Researcher: What is the target, and where does the binder sit?

Modeller: It is a helix-hairpin-helix protein. The modelled site is a lysine-rich surface of helices and loops, mostly toward its C-terminus. All structures and outcomes here are computed, with each effect judged from a predicted interface rather than measured.

Researcher: The target sequence is MRIFRSSFLAVALSLMLPLSMPAQMASSTKPAAAAAAATDKIDINSATPDQMKAIPGIGDAYAKRIVDGRPYTAKNQLVSRGILPQGVYDKIKDQVIATKPKK

The starting design, an 84-residue minibinder, is SFESMRRLRSLLKGLSKKDLRAVVREAKAEMLRSSDPNVRDAGDDLEHAEFDSPDEVMEFLNGVPPESRGAVVDVFIEKAKAAS

In silico complex, binder last:
């Protein structure tokens, strides 16, 4: 006799706090491997705000300004568009790239 | 200077997209070979850049620090003239 019913037991554990688990974690846990796999640098066109804030000198405000100014065709547009001061850009420029979005 | 920037924009507008991309590639290569570290830094800013219009080139140049912008613009003018 085959027994395939054990695969459904995992559903019971998700009932304890459905508000806190399935909606926010499973769908958002796709890692930023694309930035790491393509280069060692963070792509300012595709990185999440959390990835950008991992860069020293980039906080919530700068991360939001970077997202709001997309798309970029070159990373120094962060300066030319007034997104970041030159001094901040100089510190982070080696940690970022701007890959043109595919269309 | 502003005059050099406007001259460059004119030259780039006369180029096909293919020639514009070649100009950017050649300019980046020359900037990365420069003895001036500020010009080399501007060349690094072109990492993975793919420009499809003169406006994108001009916007990049506006992001170059003023003290090195003239040298960078001159490299682009040289390559754009060679392509035109």
């Amino acid at each position: 006799m085959r027994i395939f019913r054990s695969s459904f037991l995992a559903v019971a554990l998700s009932l304890m706090l459905p508000l806190s688990m399935p909606a926010q974690m499973a769908s958002s846990t796709k890692p930023a491997a694309a930035a790491a796999a393509a280069t060692d640098k963070i792509d300012i066109n595709s990185a999440t705000p959390d990835q950008m804030k991992a860069i020293p000198g980039i906080g919530d405000a700068y991360a939001k300004r970077i997202v709001d100014g997309r798309p970029y065709t070159a990373k120094n547009q962060l300066v030319s568009r007034g997104i970041l001061p030159q001094g901040v850009y100089d510190k982070i420029k080696d940690q970022v790239i701007a890959t043109k979005p595919k269309k | 200077s502003f005059e050099s920037m406007r001259r460059l924009r004119s030259l780039l507008k006369g180029l096909s997209k293919k020639d514009l991309r070649a100009v950017v590639r050649e300019a980046k290569a020359e900037m990365l070979r420069s003895s001036d570290p500020n010009v080399r830094d501007a060349g690094d800013d072109l990492e993975h850049a793919e420009f499809d219009s003169p406006d994108e080139v001009m916007e990049f140049l506006n992001g170059v620090p003023p003290e090195s912008r003239g040298a960078v613009v001159d490299v682009f003018i040289e390559k754009a003239k060679a392509a035109s």

Each round is compared with the working design, the best so far. Would D52→Y be a step backward for this binder?

Modeller: Yes, predicted binding worsens. D52, in a binder loop, forms a salt bridge with target K100. Tyrosine has no charge to sustain it, and the variant cannot be placed reliably.

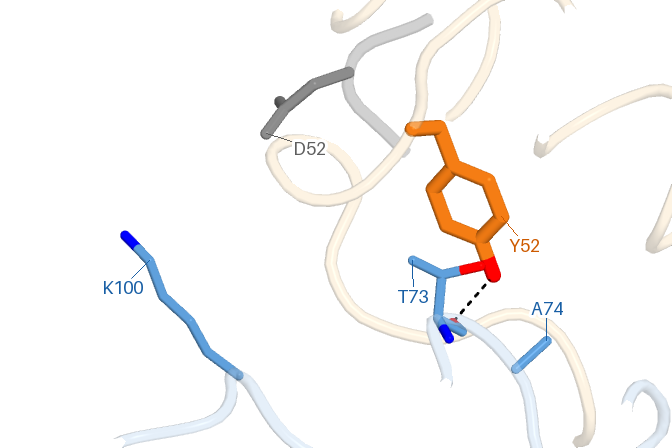
D52→Y near target T73, A74 and K100, with the old side chain gray, the new one orange and target residues blue. In every panel, a dashed line is a polar contact in that particular model; some don't hold up in repeat predictions, and the text doesn't count them.

Researcher: Is the F60→M variant expected to keep, gain or lose binding?

Modeller: It is predicted to lose a great deal. F60, in the binder's fourth helix, rests against target N76 and makes a backbone hydrogen bond with it. With methionine, the binding position becomes uncertain; a flexible chain may be a poor substitute for a flat ring.

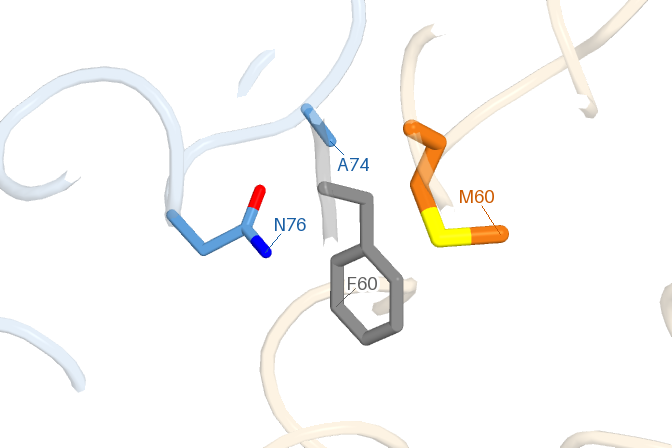
F60→M beside target A74 and N76.

Researcher: What would you expect from F60→L?

Modeller: Expect much weaker binding, again without a dependable arrangement. Leucine and methionine are both hydrophobic, so the fit against target N76 probably depends on phenylalanine's shape as well.

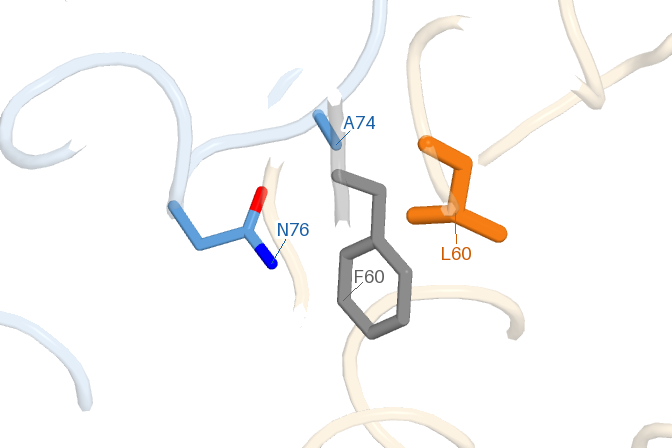
F60→L with target A74 and N76.

Researcher: Would you expect H48→L to destabilise the complex?

Modeller: Yes, it is likely destabilised. The binder's loop histidine leans on target I97. Leucine might seem a natural partner for isoleucine, but no trustworthy complex emerges, and the contacts do not explain why.

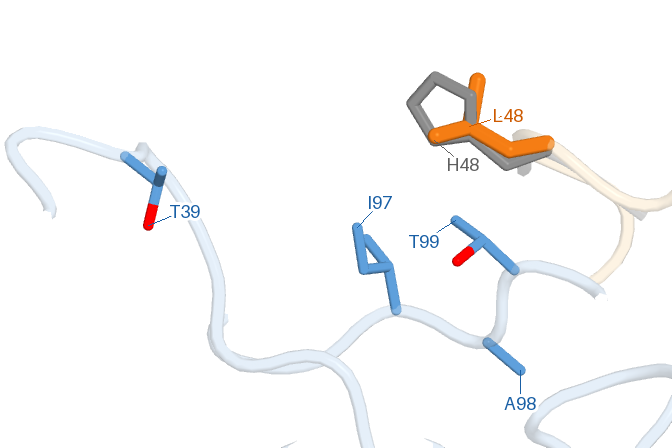
H48→L near target I97, A98 and T99.

Researcher: Describe how the D41→Y variant binds compared with the working design.

Modeller: It is predicted to bind more tightly. D41, in the binder's third helix, has only a backbone hydrogen bond with target K93. Tyrosine keeps that, lies against K93 and hydrogen bonds to target D90. Those additions probably outweigh a new close approach between two negative charges, binder D44 and target D94. Y41 joins the working design.

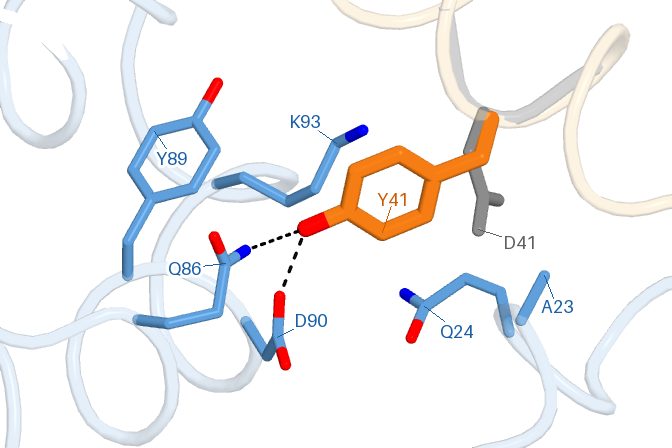
D41→Y near target Y89, D90 and K93, with the old binder laid onto the new pose.

Researcher: E59→D would impair recognition of the target. True?

Modeller: Not true; predicted recognition stays about steady. E59, in the binder's fourth helix, rests on and hydrogen bonds to target Q77, and forms a salt bridge with target R81. The shorter aspartate only grazes target T73 and Q77. Binder D44 also leaves target D94, which may offset the loss. The working design keeps E59.

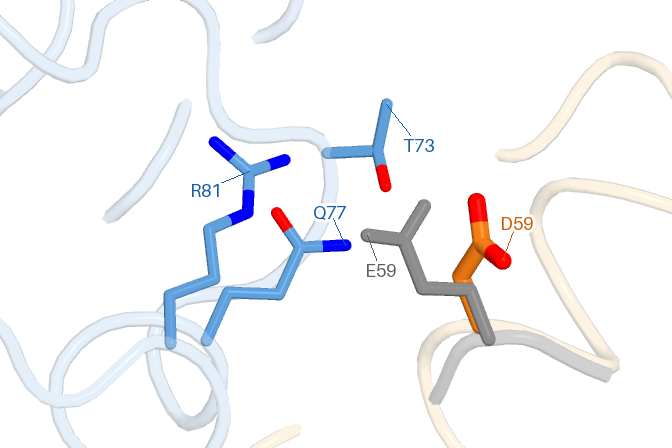
E59→D with target T73, Q77 and R81.

Researcher: Would A49→Q set the binder back?

Modeller: Yes, modelled binding worsens. This loop alanine hardly meets target T73 and A98; glutamine brushes those plus A74, K75 and I97, without a firm hold. Elsewhere, binder Y41, H48 and E59 gain contacts and the D44 repulsion eases, but D45 loses its packing against target N76, and E47 against target K41. The larger side chain may unsettle its neighbours.

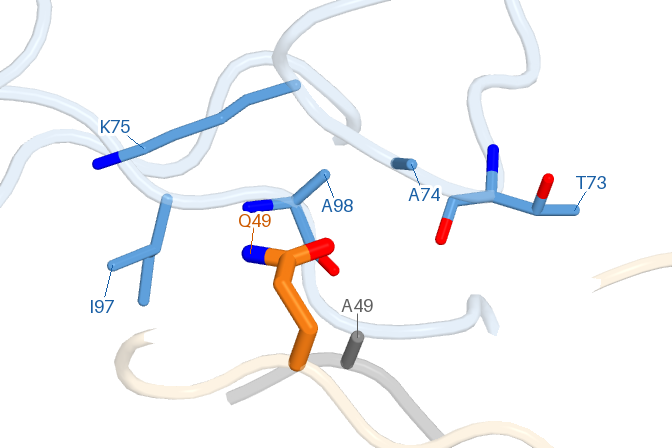
A49→Q among target T73, A74, K75, I97 and A98.

Researcher: Should D52→L keep, gain or lose binding?

Modeller: A large loss is predicted, and the binder's placement is unreliable. Like tyrosine, leucine cannot form the salt bridge with target K100, suggesting that this loop position needs its negative charge.

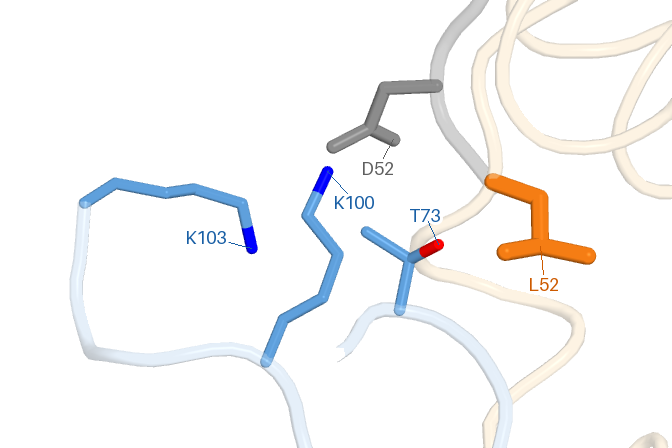
D52→L near target T73, K100 and K103, with the variant laid onto the earlier design's pose.

Researcher: What would you expect if G63→R were applied?

Modeller: Expect far weaker binding. G63, in the binder's fourth helix, comes close enough to target N76 for a backbone hydrogen bond. Arginine leaves the complex poorly defined, perhaps because there is no room for it, or because its charge is unwelcome on this positive surface.

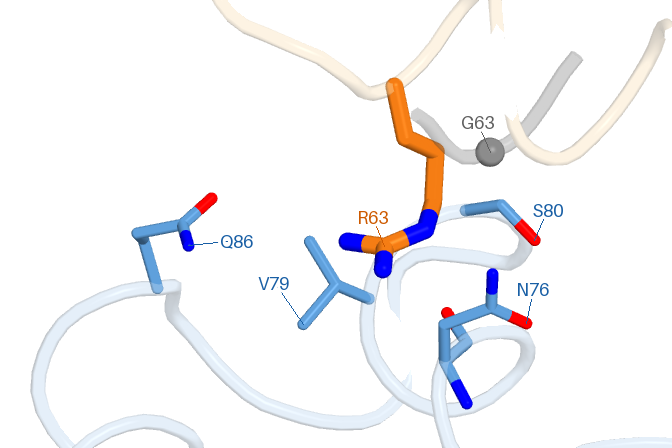
G63→R near target N76, V79, S80 and Q86.

Researcher: Would E56→H destabilise the complex?

Modeller: Yes, that is the prediction. E56, in the binder's fourth helix, sits against target T73 and forms a salt bridge with target K100. Histidine keeps the packing but loses the bridge, so the charge appears to matter.

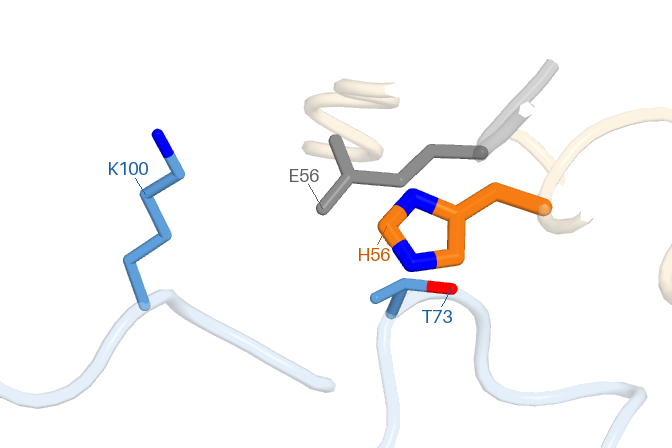
E56→H with target T73 and K100.

Researcher: How does Y41→F + A49→L compare with the working design?

Modeller: It is predicted to bind much more weakly, with no clear docking position. Phenylalanine lacks the hydroxyl that can hydrogen bond to target D90, while leucine adds bulk where alanine only skims target T73 and A98. Either or both could be responsible.

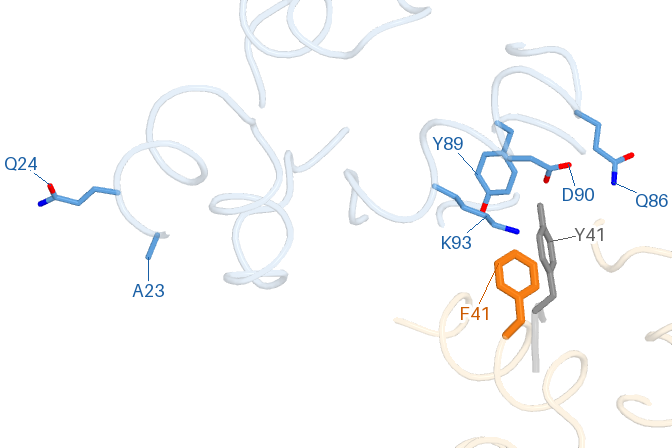
Y41→F near target Y89, D90 and K93.

Researcher: R40→A + F60→H would impair recognition. True?

Modeller: True, severely, according to the prediction. R40, in the binder's third helix, has no lasting target contact, while F60 now lies against target A74 as well as N76. The variant has no credible bound arrangement. A smaller, polar ring failing at 60 would fit the earlier rounds, but R40→A may contribute.

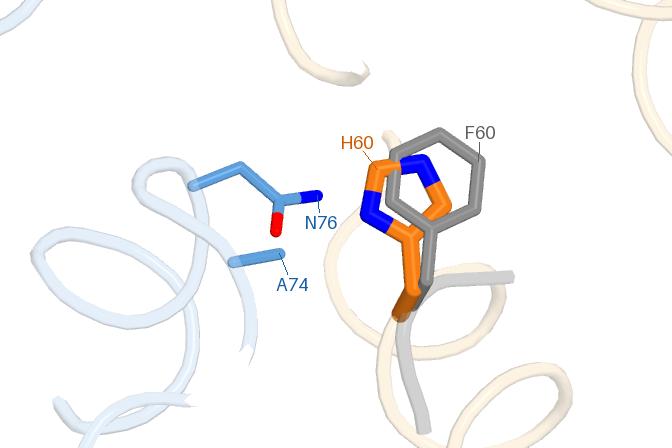
F60→H beside target A74 and N76.

Researcher: Would Y41→K be a step backward?

Modeller: Yes, predicted binding worsens, even though binder D44 moves away from target D94. Lysine could in principle pair with target D90, but it merely grazes the like-charged K93. Tyrosine's packing and hydrogen bonds are gone, which probably explains the decline.

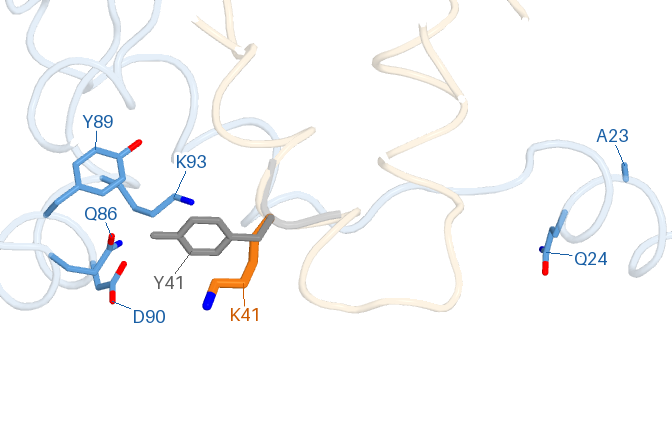
Y41→K near target Y89, D90 and K93.

Researcher: Is E47→G expected to keep, gain or lose binding?

Modeller: It is likely to lose binding. This binder loop glutamate forms salt bridges with target K41 and K75 and nestles against K41 and I97. Glycine holds none of them, and a new bridge from binder D44 to target K93 apparently cannot compensate.

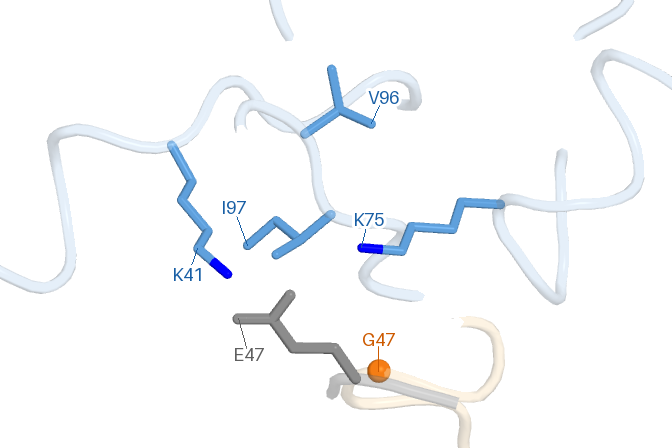
E47→G with target K41, K75, V96 and I97.

Researcher: What would you expect from H48→G?

Modeller: Expect stronger binding, probably. Histidine's packing against target I97 gives way to light contact with I97, A98 and T99, which hardly explains a gain. Since leucine does worse here, the loop may benefit from less bulk or from glycine's backbone freedom. G48 joins Y41 in the working design.

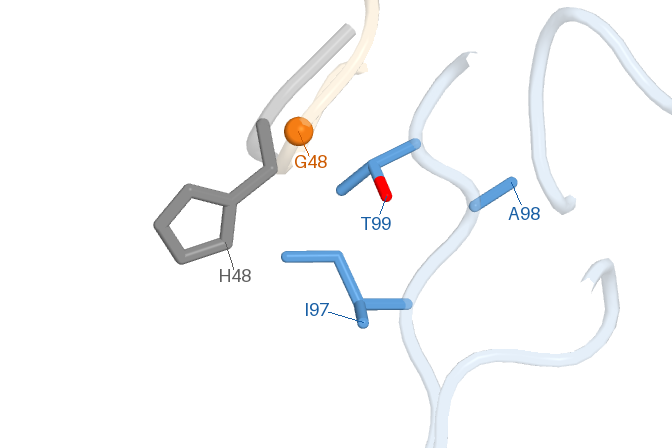
H48→G near target I97, A98 and T99.

Researcher: Would S53→N + E67→R destabilise the complex?

Modeller: No, it is likely stabilised. Both are binder loop positions with no persistent target contact before or after, so the contacts offer no explanation, and neither substitution can be credited alone. Both are carried forward.

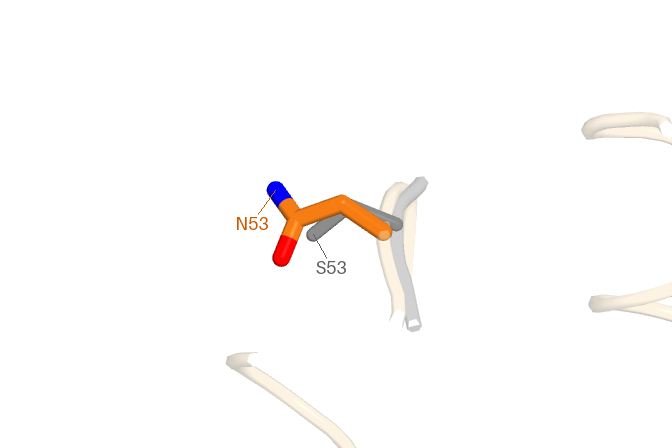
S53→N, with no target residue close enough to be drawn.

Researcher: Which design is best overall?

Modeller: The one carrying D41→Y + H48→G + S53→N + E67→R. It is predicted to bind far better than the start, with a confidently modelled interface.

Its sequence is SFESMRRLRSLLKGLSKKDLRAVVREAKAEMLRSSDPNVRYAGDDLEGAEFDNPDEVMEFLNGVPPRSRGAVVDVFIEKAKAAS

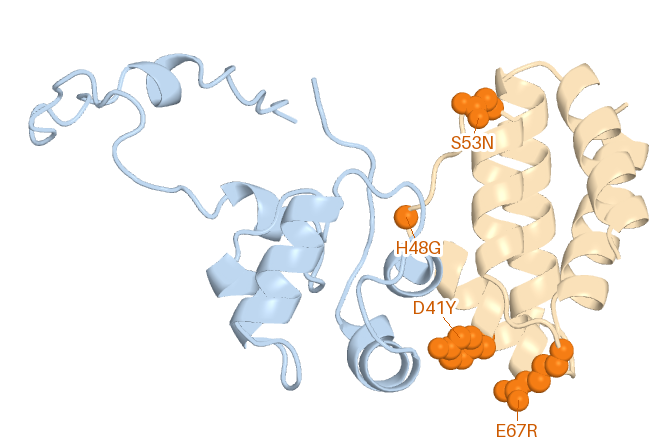
The final complex, with the target pale blue, the binder pale orange and side chains that differ from the start as orange spheres.

Researcher: What does this target want from a binder?

Modeller: The predictions favor acidic side chains facing its lysines: binder E47 at target K41 and K75, and D52 and E56 at K100. They favor tyrosine at binder 41, reaching target D90 and K93, phenylalanine at 60 and glycine at 63 beside target N76, and glycine at 48. Position 59 tolerates either acid. Binder D45 also meets target N76, Y89 and K93, and F51 rests on T73 and A74, though neither is varied here.

The predictions argue against removing the acids at binder 47, 52 or 56, swapping F60 for an aliphatic side chain, placing lysine at 41, or adding bulk to the small residues at 48, 49 and 63.